# A nanobody against the phosphocarrier protein FPr

The target is the phosphocarrier protein FPr from Planctomycetaceae, or possibly one domain of it.

Target sequence: MSPIAHMSGTALISRPVKLNLAQGLHIRACSRVVALVGGFDGQMRIRYGNRSADASSMFDLMQLAALPGADLVLEGQGDGAEAVLDALERFFSQTSESAE

The binding site lies mainly on β-strands. It includes the target's L12 to P16, R45, R47, V73 and E75, bordered by loop residues such as T10 and A11 and by E82 on a helix. The binder is a nanobody of 125 residues.

Starting sequence: DVQLVESGGGLVQPGGSLRLSCAASGRLSDNTYMGWFRQAPGKEREFVVAINGGGITYDAVSLEGRFTISRDNAKNTVYLQINSLRPEDTAVYYCASFVLRGRRYLNYPSSYDYWGQGTLVTVSS

Modelled complex:
């Protein structure tokens, strides 16, 4: 696998993550996800089974209805996607959405 | 373990269309990603499109949307529709797959665990 710094073209990244937030992907958690994606000029999606959400859309995210322990897949495309994916993964790894 | 068999390649005229098929021998799960790559003479293998288990597609921006992937889970088959064919589209087209278990770059050939034998598409007047 080539180092990310030597890639030609836009990265297309897929990453499995577990939803550890104690209350799942509830309204405050969805709001936090939208904030973490804010300013990103690419595409970011969260998949839960056969459901898929645009991570910049509160409506899409709430419709996932993901409960604690859900197995999610993050899919990102664009310059800076790695940093946003890292932030989302850190957020979902917490038990509380109010970290830091 | 998955075996992939491409079909549908052939000789076509510029401006024409062609549909390639890729039959998979194993079950395609929600975490199975399917992709199409191509390799023109003297060039490295190039990402064309990919589709996830839920039907969301990702394509190479440089190909201007002329390449569309679709997935028929009942038949364990993916398709590549190629429109507005140009001579530079001449290449061997490969179907590939992986099951997501960690971070993968969908546009890197090294991310894909299983590959078909390839099918040749030749675009000439």
């Amino acid at each position: 696998m080539s180092p990310i710094a030597h890639m030609s073209g836009t990265a297309l990244i897929s990453r499995p993550v577990k939803l550890n937030l104690a209350q799942g992907l509830h309204i405050r958690a969805c709001s936090r996800v939208v904030a973490l994606v804010g300013g990103f000029d690419g595409q970011m999606r969260i998949r839960y089974g056969n459901r898929s959400a645009d991570a910049s859309s509160m409506f899409d995210l709430m419709q996932l209805a993901a409960l604690p322990g859900a197995d999610l897949v993050l899919e990102g495309q664009g310059d800076g996607a790695e940093a946003v994916l890292d932030a989302l993964e850190r957020f979902f790894s917490q038990t509380s959405e109010s970290a830091e | 373990d998955v075996q992939l068999v491409e079909s549908g390649g052939g000789l076509v005229q510029p401006g024409g269309s062609l549909r390639l098929s890729c039959a998979a021998s194993g079950r395609l799960s929600d975490n199975t990603y399917m992709g199409w790559f191509r390799q023109a003479p003297g060039k490295e293998r190039e990402f064309v499109v990919a589709i996830n288990g839920g039907g969301i597609t990702y394509d190479a921006v440089s190909l201007e949307g002329r390449f569309t992937i679709s997935r028929d889970n009942a038949k364990n088959t993916v398709y590549l529709q190629i429109n507005s064919l140009r001579p530079e589209d001449t290449a061997v087209y490969y179907c590939a797959s992986f099951v997501l278990r960690g971070r993968r770059y969908l546009n890197y050939p090294s991310s894909y665990d299983y590959w078909g034998q390839g099918t040749l598409v030749t675009v000439s007047s």

Residues are numbered sequentially along each chain, not by an antibody scheme. All complexes described here are computer models, and every binding outcome is a prediction drawn from them, not a measurement.

At the start, the binder's CDR3 runs along the target's L12 to P16 strand, while CDR1 and CDR2 meet the area around R45, R47 and E75. Each variant makes one replacement in the template, the best design so far, and is compared with it.

## The CDR3 loop and position 58

R104L changes a CDR3 arginine whose backbone is hydrogen-bonded to the backbone of the target's S14. Predicted binding is weaker, and the template is kept. The variant has no reliably modeled position on the target. Leucine could make the same backbone bond, so the contacts do not explain the loss, though arginine may help maintain the loop's shape or solvation.

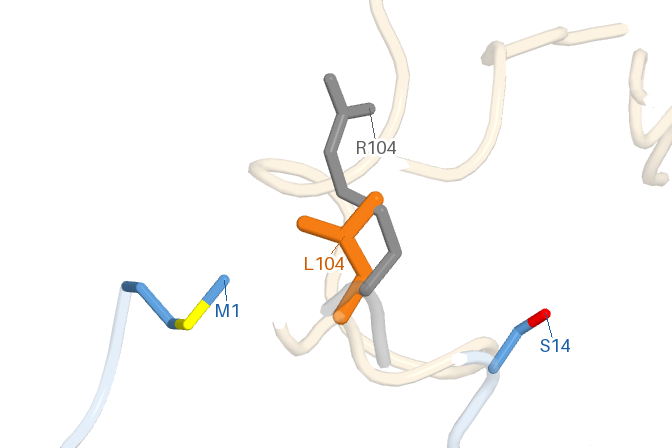
R104L is laid onto the earlier design's pose near the target's M1 and S14, with the old side chain gray, the new one orange and target residues blue. Here and below, any dashes link polar atoms that lie close in one sampled model; the text counts only contacts that most of the models share.

G102S adds a small side chain where the binder's glycine only grazes the target's S14 and P16. The replacement is predicted to be helpful, and it enters the template. Serine touches those residues just as lightly, and the binder's Y105 loses contact with the target's A11. The gain is not evident from the contacts; perhaps serine, being less flexible than glycine, steadies the loop.

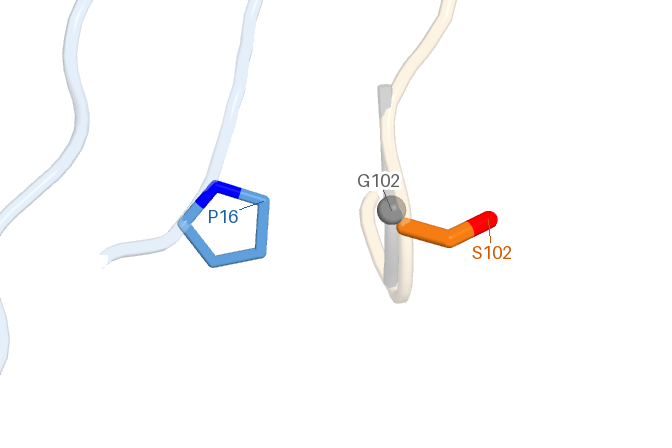
G102S is shown beside the target's P16.

Y58F removes the hydroxyl from a CDR2 tyrosine that lies against the target's L12 and E75 and hydrogen-bonds to E75. Predicted affinity is about the same, so the template retains tyrosine. Phenylalanine gives up the hydrogen bond but still covers both residues, which suggests that the ring matters more than its hydroxyl.

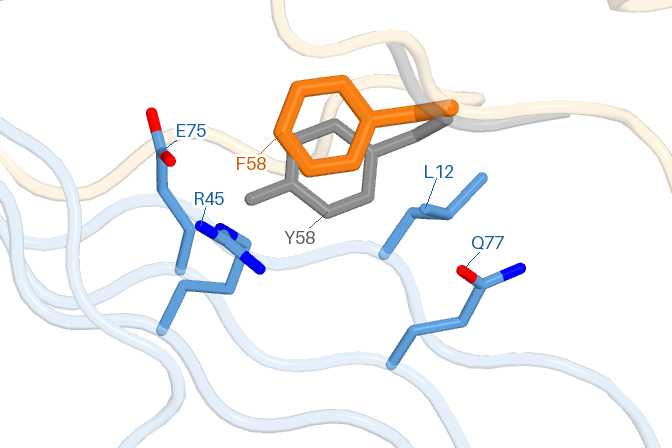
Y58F is shown among the target's L12, R45, E75 and Q77.

L106I alters a CDR3 leucine that pairs with the backbone of the target's L12 and rests against L12 and S14. Predicted affinity increases, and I106 is carried forward. Isoleucine preserves these contacts, while the binder's Y105 and N107 now press against the target's A11. Side chains branched at the β-carbon favor an extended backbone, so isoleucine may hold this stretch in better register with the target strand.

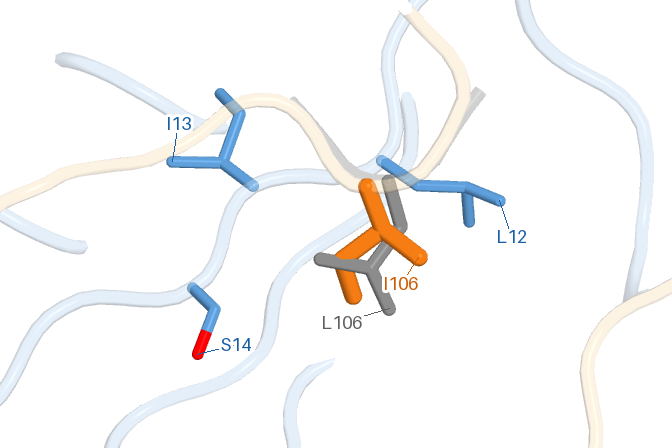
L106I is shown along the target's L12, I13 and S14.

Y105R replaces a binder tyrosine that contacts the target's A11 and I13 and hydrogen-bonds to E82. The predicted effect is negative, and the variant is set aside. Arginine forms a salt bridge with E82 but leaves A11 and I13, and the binder's Y33 no longer rests against the target's E75. The new ion pair apparently fails to repay the lost packing, and another positive charge may be unwelcome in a loop already rich in arginine.

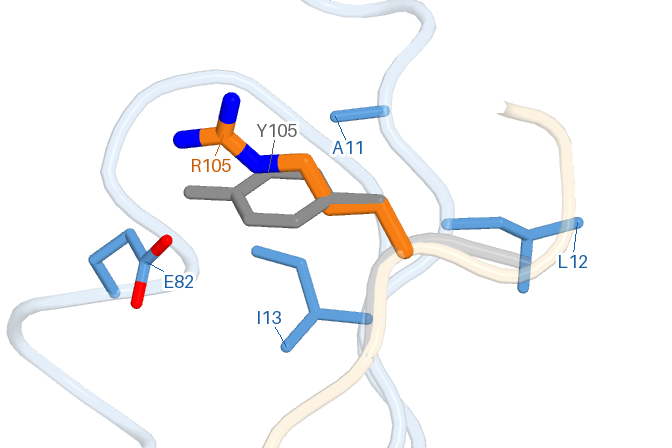
Y105R is shown with the target's A11, L12, I13 and E82.

L100I changes the CDR3 leucine that sits on a patch formed by the target's S14, P16 and V73. Predicted binding is stronger, and the template now carries L100I/G102S/L106I. Isoleucine occupies the same patch, and the binder's D30 gains contact with the target's G49. Since the local partners are unchanged, the benefit may come from a closer fit or a stiffer backbone.

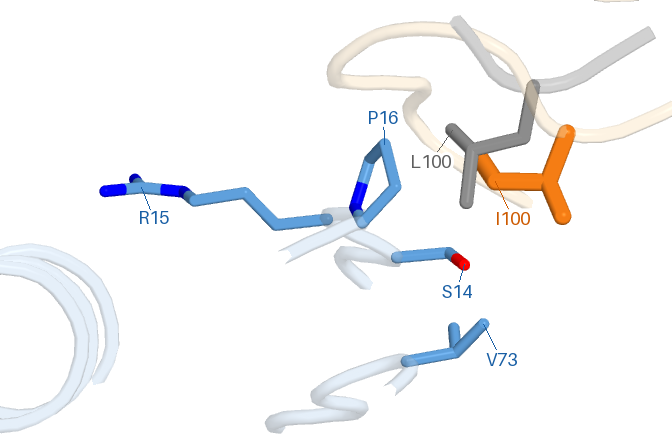
L100I is shown against the target's S14, R15, P16 and V73.

## Around the target's E75 and E82

Y58S puts a small polar residue in place of the binder ring that covers the target's L12 and E75 and hydrogen-bonds to E75. Predicted affinity decreases sharply, so tyrosine stays. Serine scarcely reaches L12 and loses E75. The binder's I100 also parts from the target's V73, and I106 from S14, suggesting that the ring helps seat the nanobody as a whole.

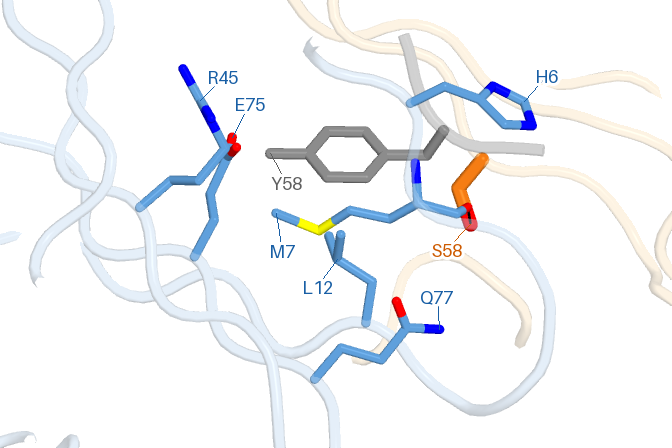
Y58S is shown with the target's H6, M7, L12, R45, E75 and Q77.

Y58F is next tested in the present template, where the binder's tyrosine has the same contacts with the target's L12 and E75. The replacement is predicted to be harmless but brings no gain, and it is not adopted. This time phenylalanine retains only its packing with E75. Together with the serine result, this points to aromatic bulk as the main requirement.

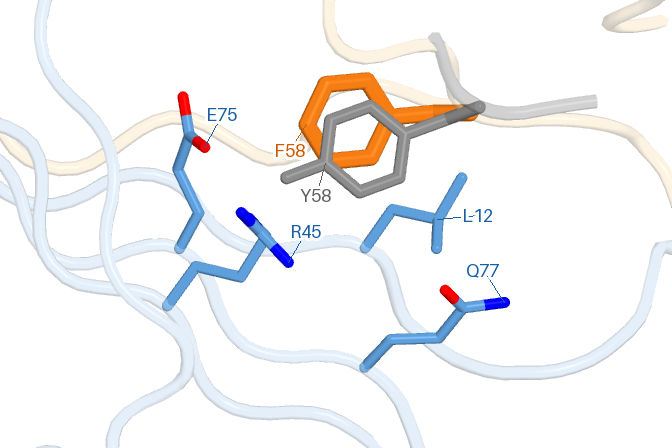
Y58F is shown in the updated template near the target's L12, R45, E75 and Q77.

R103Y exchanges a CDR3 arginine that lies along the target's I13 and R15 and forms a salt bridge with E82, while sitting close to the like charge of R15. It is predicted to be harmful, and arginine remains. Tyrosine keeps the packing and hydrogen-bonds to E82, and the binder's I106 gains contact with I13. The salt bridge at this position thus seems worth more than relief from the nearby positive charge.

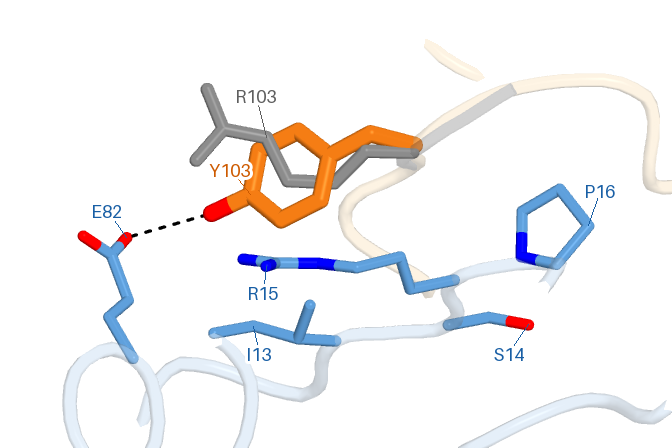
R103Y is shown with the target's I13, S14, R15, P16 and E82.

N52E introduces a negative charge at a CDR2 asparagine that touches the target's R47 and hydrogen-bonds to E75. The predicted effect is neutral, leaving the template as it is. Glutamate makes a salt bridge with R47, but it also lies against the negatively charged E75 and loses the hydrogen bond. Attraction and repulsion probably cancel between these oppositely charged target residues.

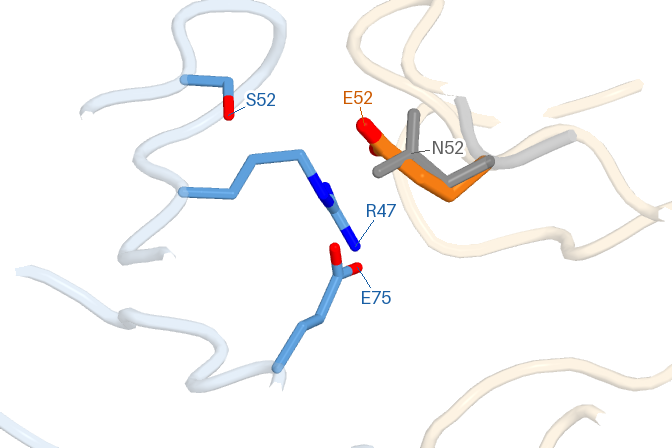
N52E is shown near the target's R47, S52 and E75.

## Near the target's S14, M7 and R47

R104P places proline at the binder position that pairs with the backbone of the target's S14. Predicted binding is much weaker, and the replacement is rejected. Modeling yields no dependable complex. Proline lacks an amide hydrogen and restricts the backbone, either of which could disturb strand pairing. Leucine is also disfavored here, however, so losing arginine may itself be part of the cost.

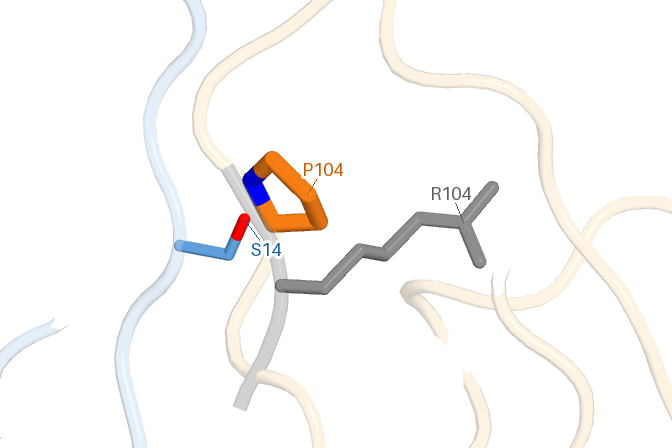
R104P is shown with the target's S14.

Y108T shrinks a CDR3 tyrosine that, in this template, only brushes the target's M7. Predicted affinity is essentially unchanged, and the template keeps Y108. Threonine makes no persistent contact with the target. The position appears peripheral, with little interaction to lose.

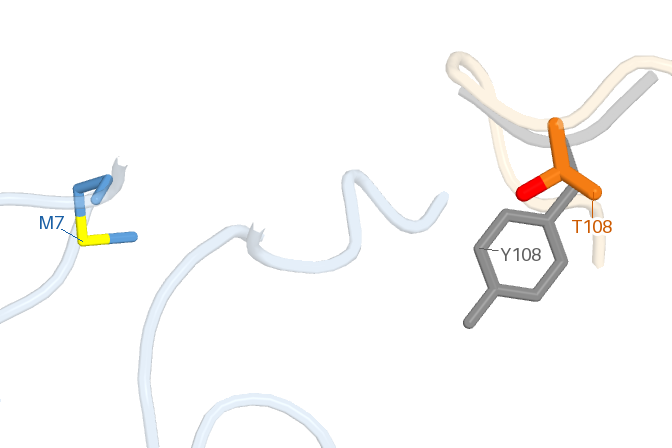
Y108T is shown near the target's M7.

Y33F removes the hydroxyl from a CDR1 tyrosine that sits against the target's S14 and E75 and hydrogen-bonds to both. The predicted effect is strongly negative, so Y33 is retained. The variant cannot be placed on the target with confidence. The hydroxyl probably links neighboring target strands and satisfies polar groups that the ring would otherwise cover without a partner. The same chemical change is tolerated at binder position 58, so a hydroxyl's value depends on its setting.

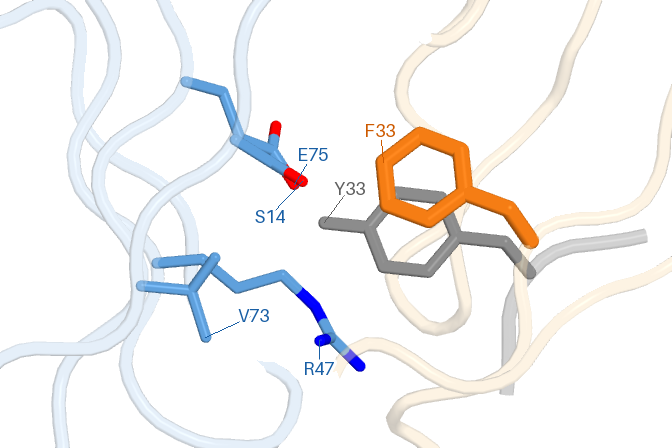
Y33F is shown among the target's S14, R47, V73 and E75.

N52W brings a large aromatic group to the binder asparagine that contacts the target's R47 and hydrogen-bonds to E75. Predicted affinity decreases, and the template is unchanged. Tryptophan lies against R47 and N50 but abandons E75, and the binder's D30 loses contact with the target's G49. Like glutamate, it gives up the hydrogen bond, but it offers no salt bridge in return, and its bulk may displace the neighboring CDR1.

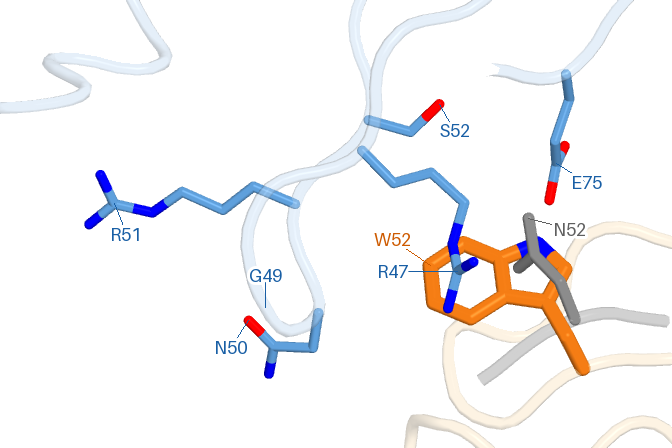
N52W is shown with the target's R47, G49, N50, R51, S52 and E75.

R104F tests an aromatic side chain on the binder residue whose backbone bonds to the target's S14. This replacement is predicted to be very harmful and is not carried forward. Again, no trustworthy bound arrangement emerges. Leucine, proline and phenylalanine all exchange a charged side chain for a nonpolar one, so the loop may need arginine's charge or polarity. The backbone contact alone does not account for that preference.

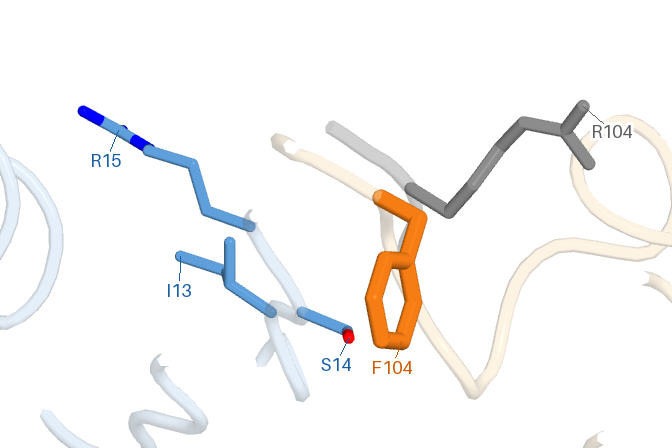
R104F is laid onto the earlier design's pose beside the target's I13, S14 and R15.

## Along the target's A11, L12 and R45

Y105E substitutes an acidic residue for the binder tyrosine that touches the target's A11 and I13 and hydrogen-bonds to E82. The predicted effect is positive, and E105 joins the template. Glutamate keeps only the contact with A11, and the binder's framework residue F47 loses contact with the target's L12. These losses do not explain an improvement, but they suggest that lost packing is not the whole story for Y105R either. One reading that fits both variants is that a negative charge balances the binder's neighboring R103 and R104, whereas another positive charge strains the loop.

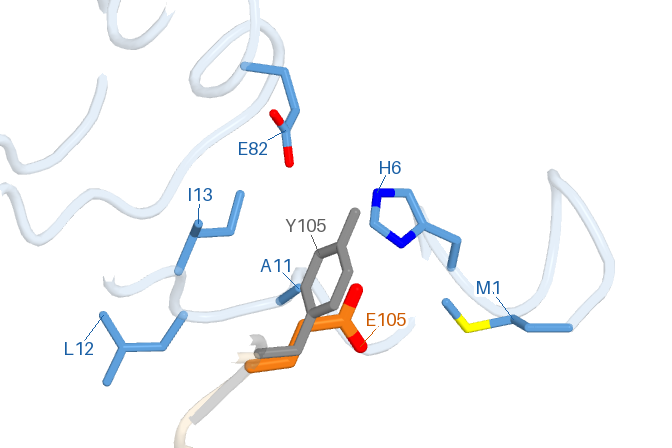
Y105E is shown with the target's M1, H6, A11, L12, I13 and E82.

I56G strips the side chain from a CDR2 isoleucine that leans on the target's R45 and S52. Predicted binding is weaker, so isoleucine is kept. Glycine has no lasting contact with the target. The aliphatic part of an arginine can serve as a packing surface, and I56 probably uses R45 in this way; glycine may also loosen the loop.

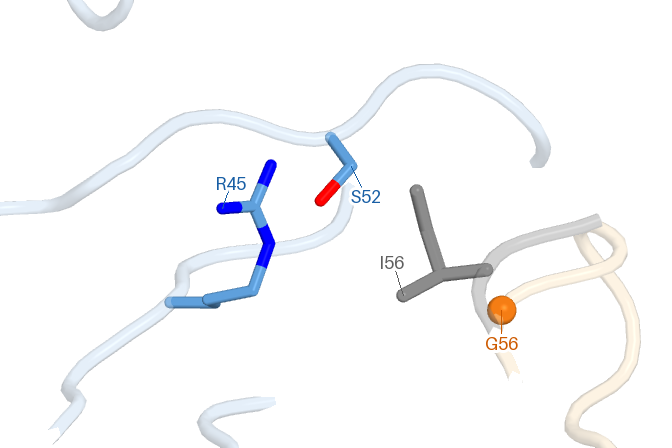
I56G is shown beside the target's R45 and S52.

I106L restores the original leucine where the binder's isoleucine pairs with the backbone of the target's L12 and contacts L12 and S14. Predicted affinity decreases greatly, and I106 stays. Leucine maintains the backbone bond and the packing with L12 but loses S14. The nanobody shifts on the target, and its N107 no longer lies against L12. This agrees with the earlier L106I result and supports the inference that β-branching helps align the strand.

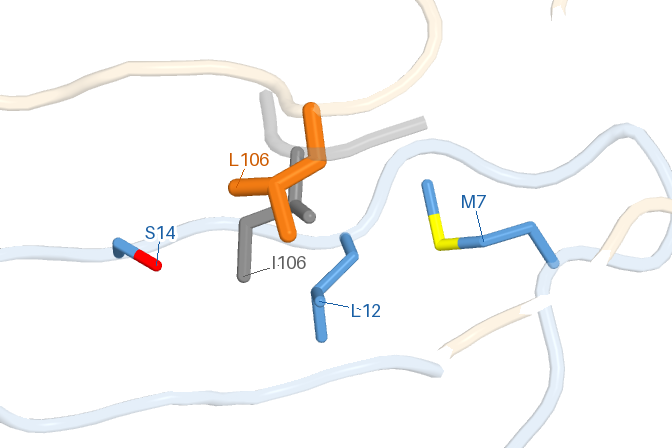
I106L is shown with the target's M7, L12 and S14.

Y58S is repeated in the template containing E105, where the binder's tyrosine still covers the target's L12 and E75 and hydrogen-bonds to E75. Predicted binding is far weaker, and the template stands. This time the model finds no convincing placement for the nanobody. The replacements accumulated in CDR3 apparently cannot make up for the missing ring.

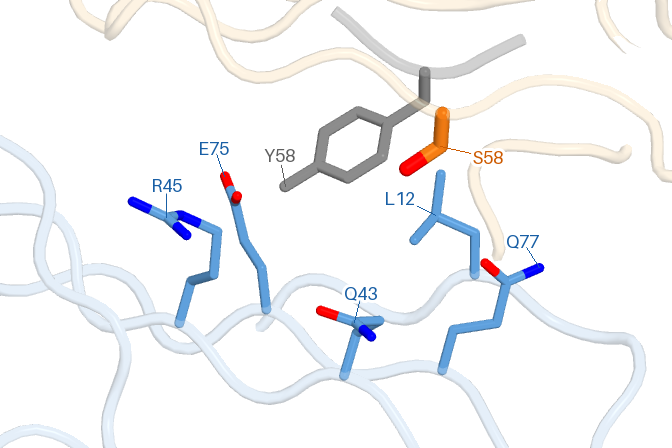
Y58S is shown near the target's L12, Q43, R45, E75 and Q77.

## The resulting interface

The best design overall is L100I/G102S/Y105E/L106I. Its predicted binding is far stronger than that of the starting nanobody, and its interface is modeled with confidence.

Final sequence: DVQLVESGGGLVQPGGSLRLSCAASGRLSDNTYMGWFRQAPGKEREFVVAINGGGITYDAVSLEGRFTISRDNAKNTVYLQINSLRPEDTAVYYCASFVIRSRREINYPSSYDYWGQGTLVTVSS

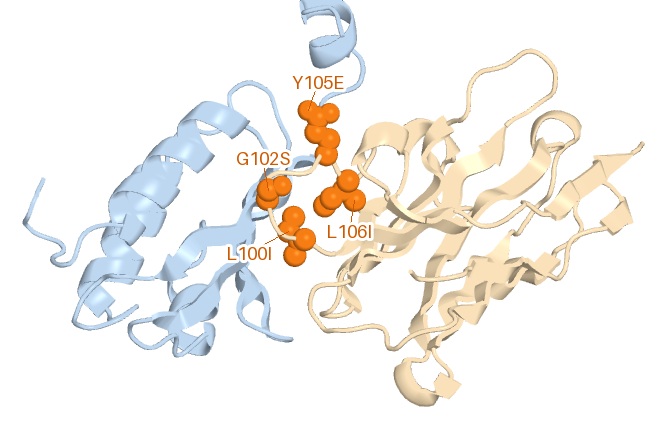
The whole final complex is shown with the target pale blue, the binder pale orange and the side chains that differ from the start as orange spheres.

The predictions favor a binder whose CDR3 follows the target's T10 to S14 segment, hydrogen-bonding to its backbone through positions 104, 106 and 107. Isoleucine is preferred to leucine at 106, against the target's L12 and S14, and at 100, against S14, P16 and V73. Arginine is favored at 103, where it pairs with the target's E82, and at 104, where the reason is less clear. Serine at 102 and glutamate at 105 are also preferred, possibly through effects on the loop itself.

Around the target's E75, the models favor a tyrosine with its hydroxyl at binder position 33, an aromatic ring at 58, and a modestly sized polar residue such as asparagine or glutamate at 52. Isoleucine at 56 supplies packing against the target's R45 and S52, while position 108 accepts the smaller threonine.

The predictions argue against nonpolar replacements at binder position 104, tyrosine at 103, arginine at 105, tryptophan at 52, loss of the hydroxyl at 33, and loss of side-chain bulk at 56 or 58.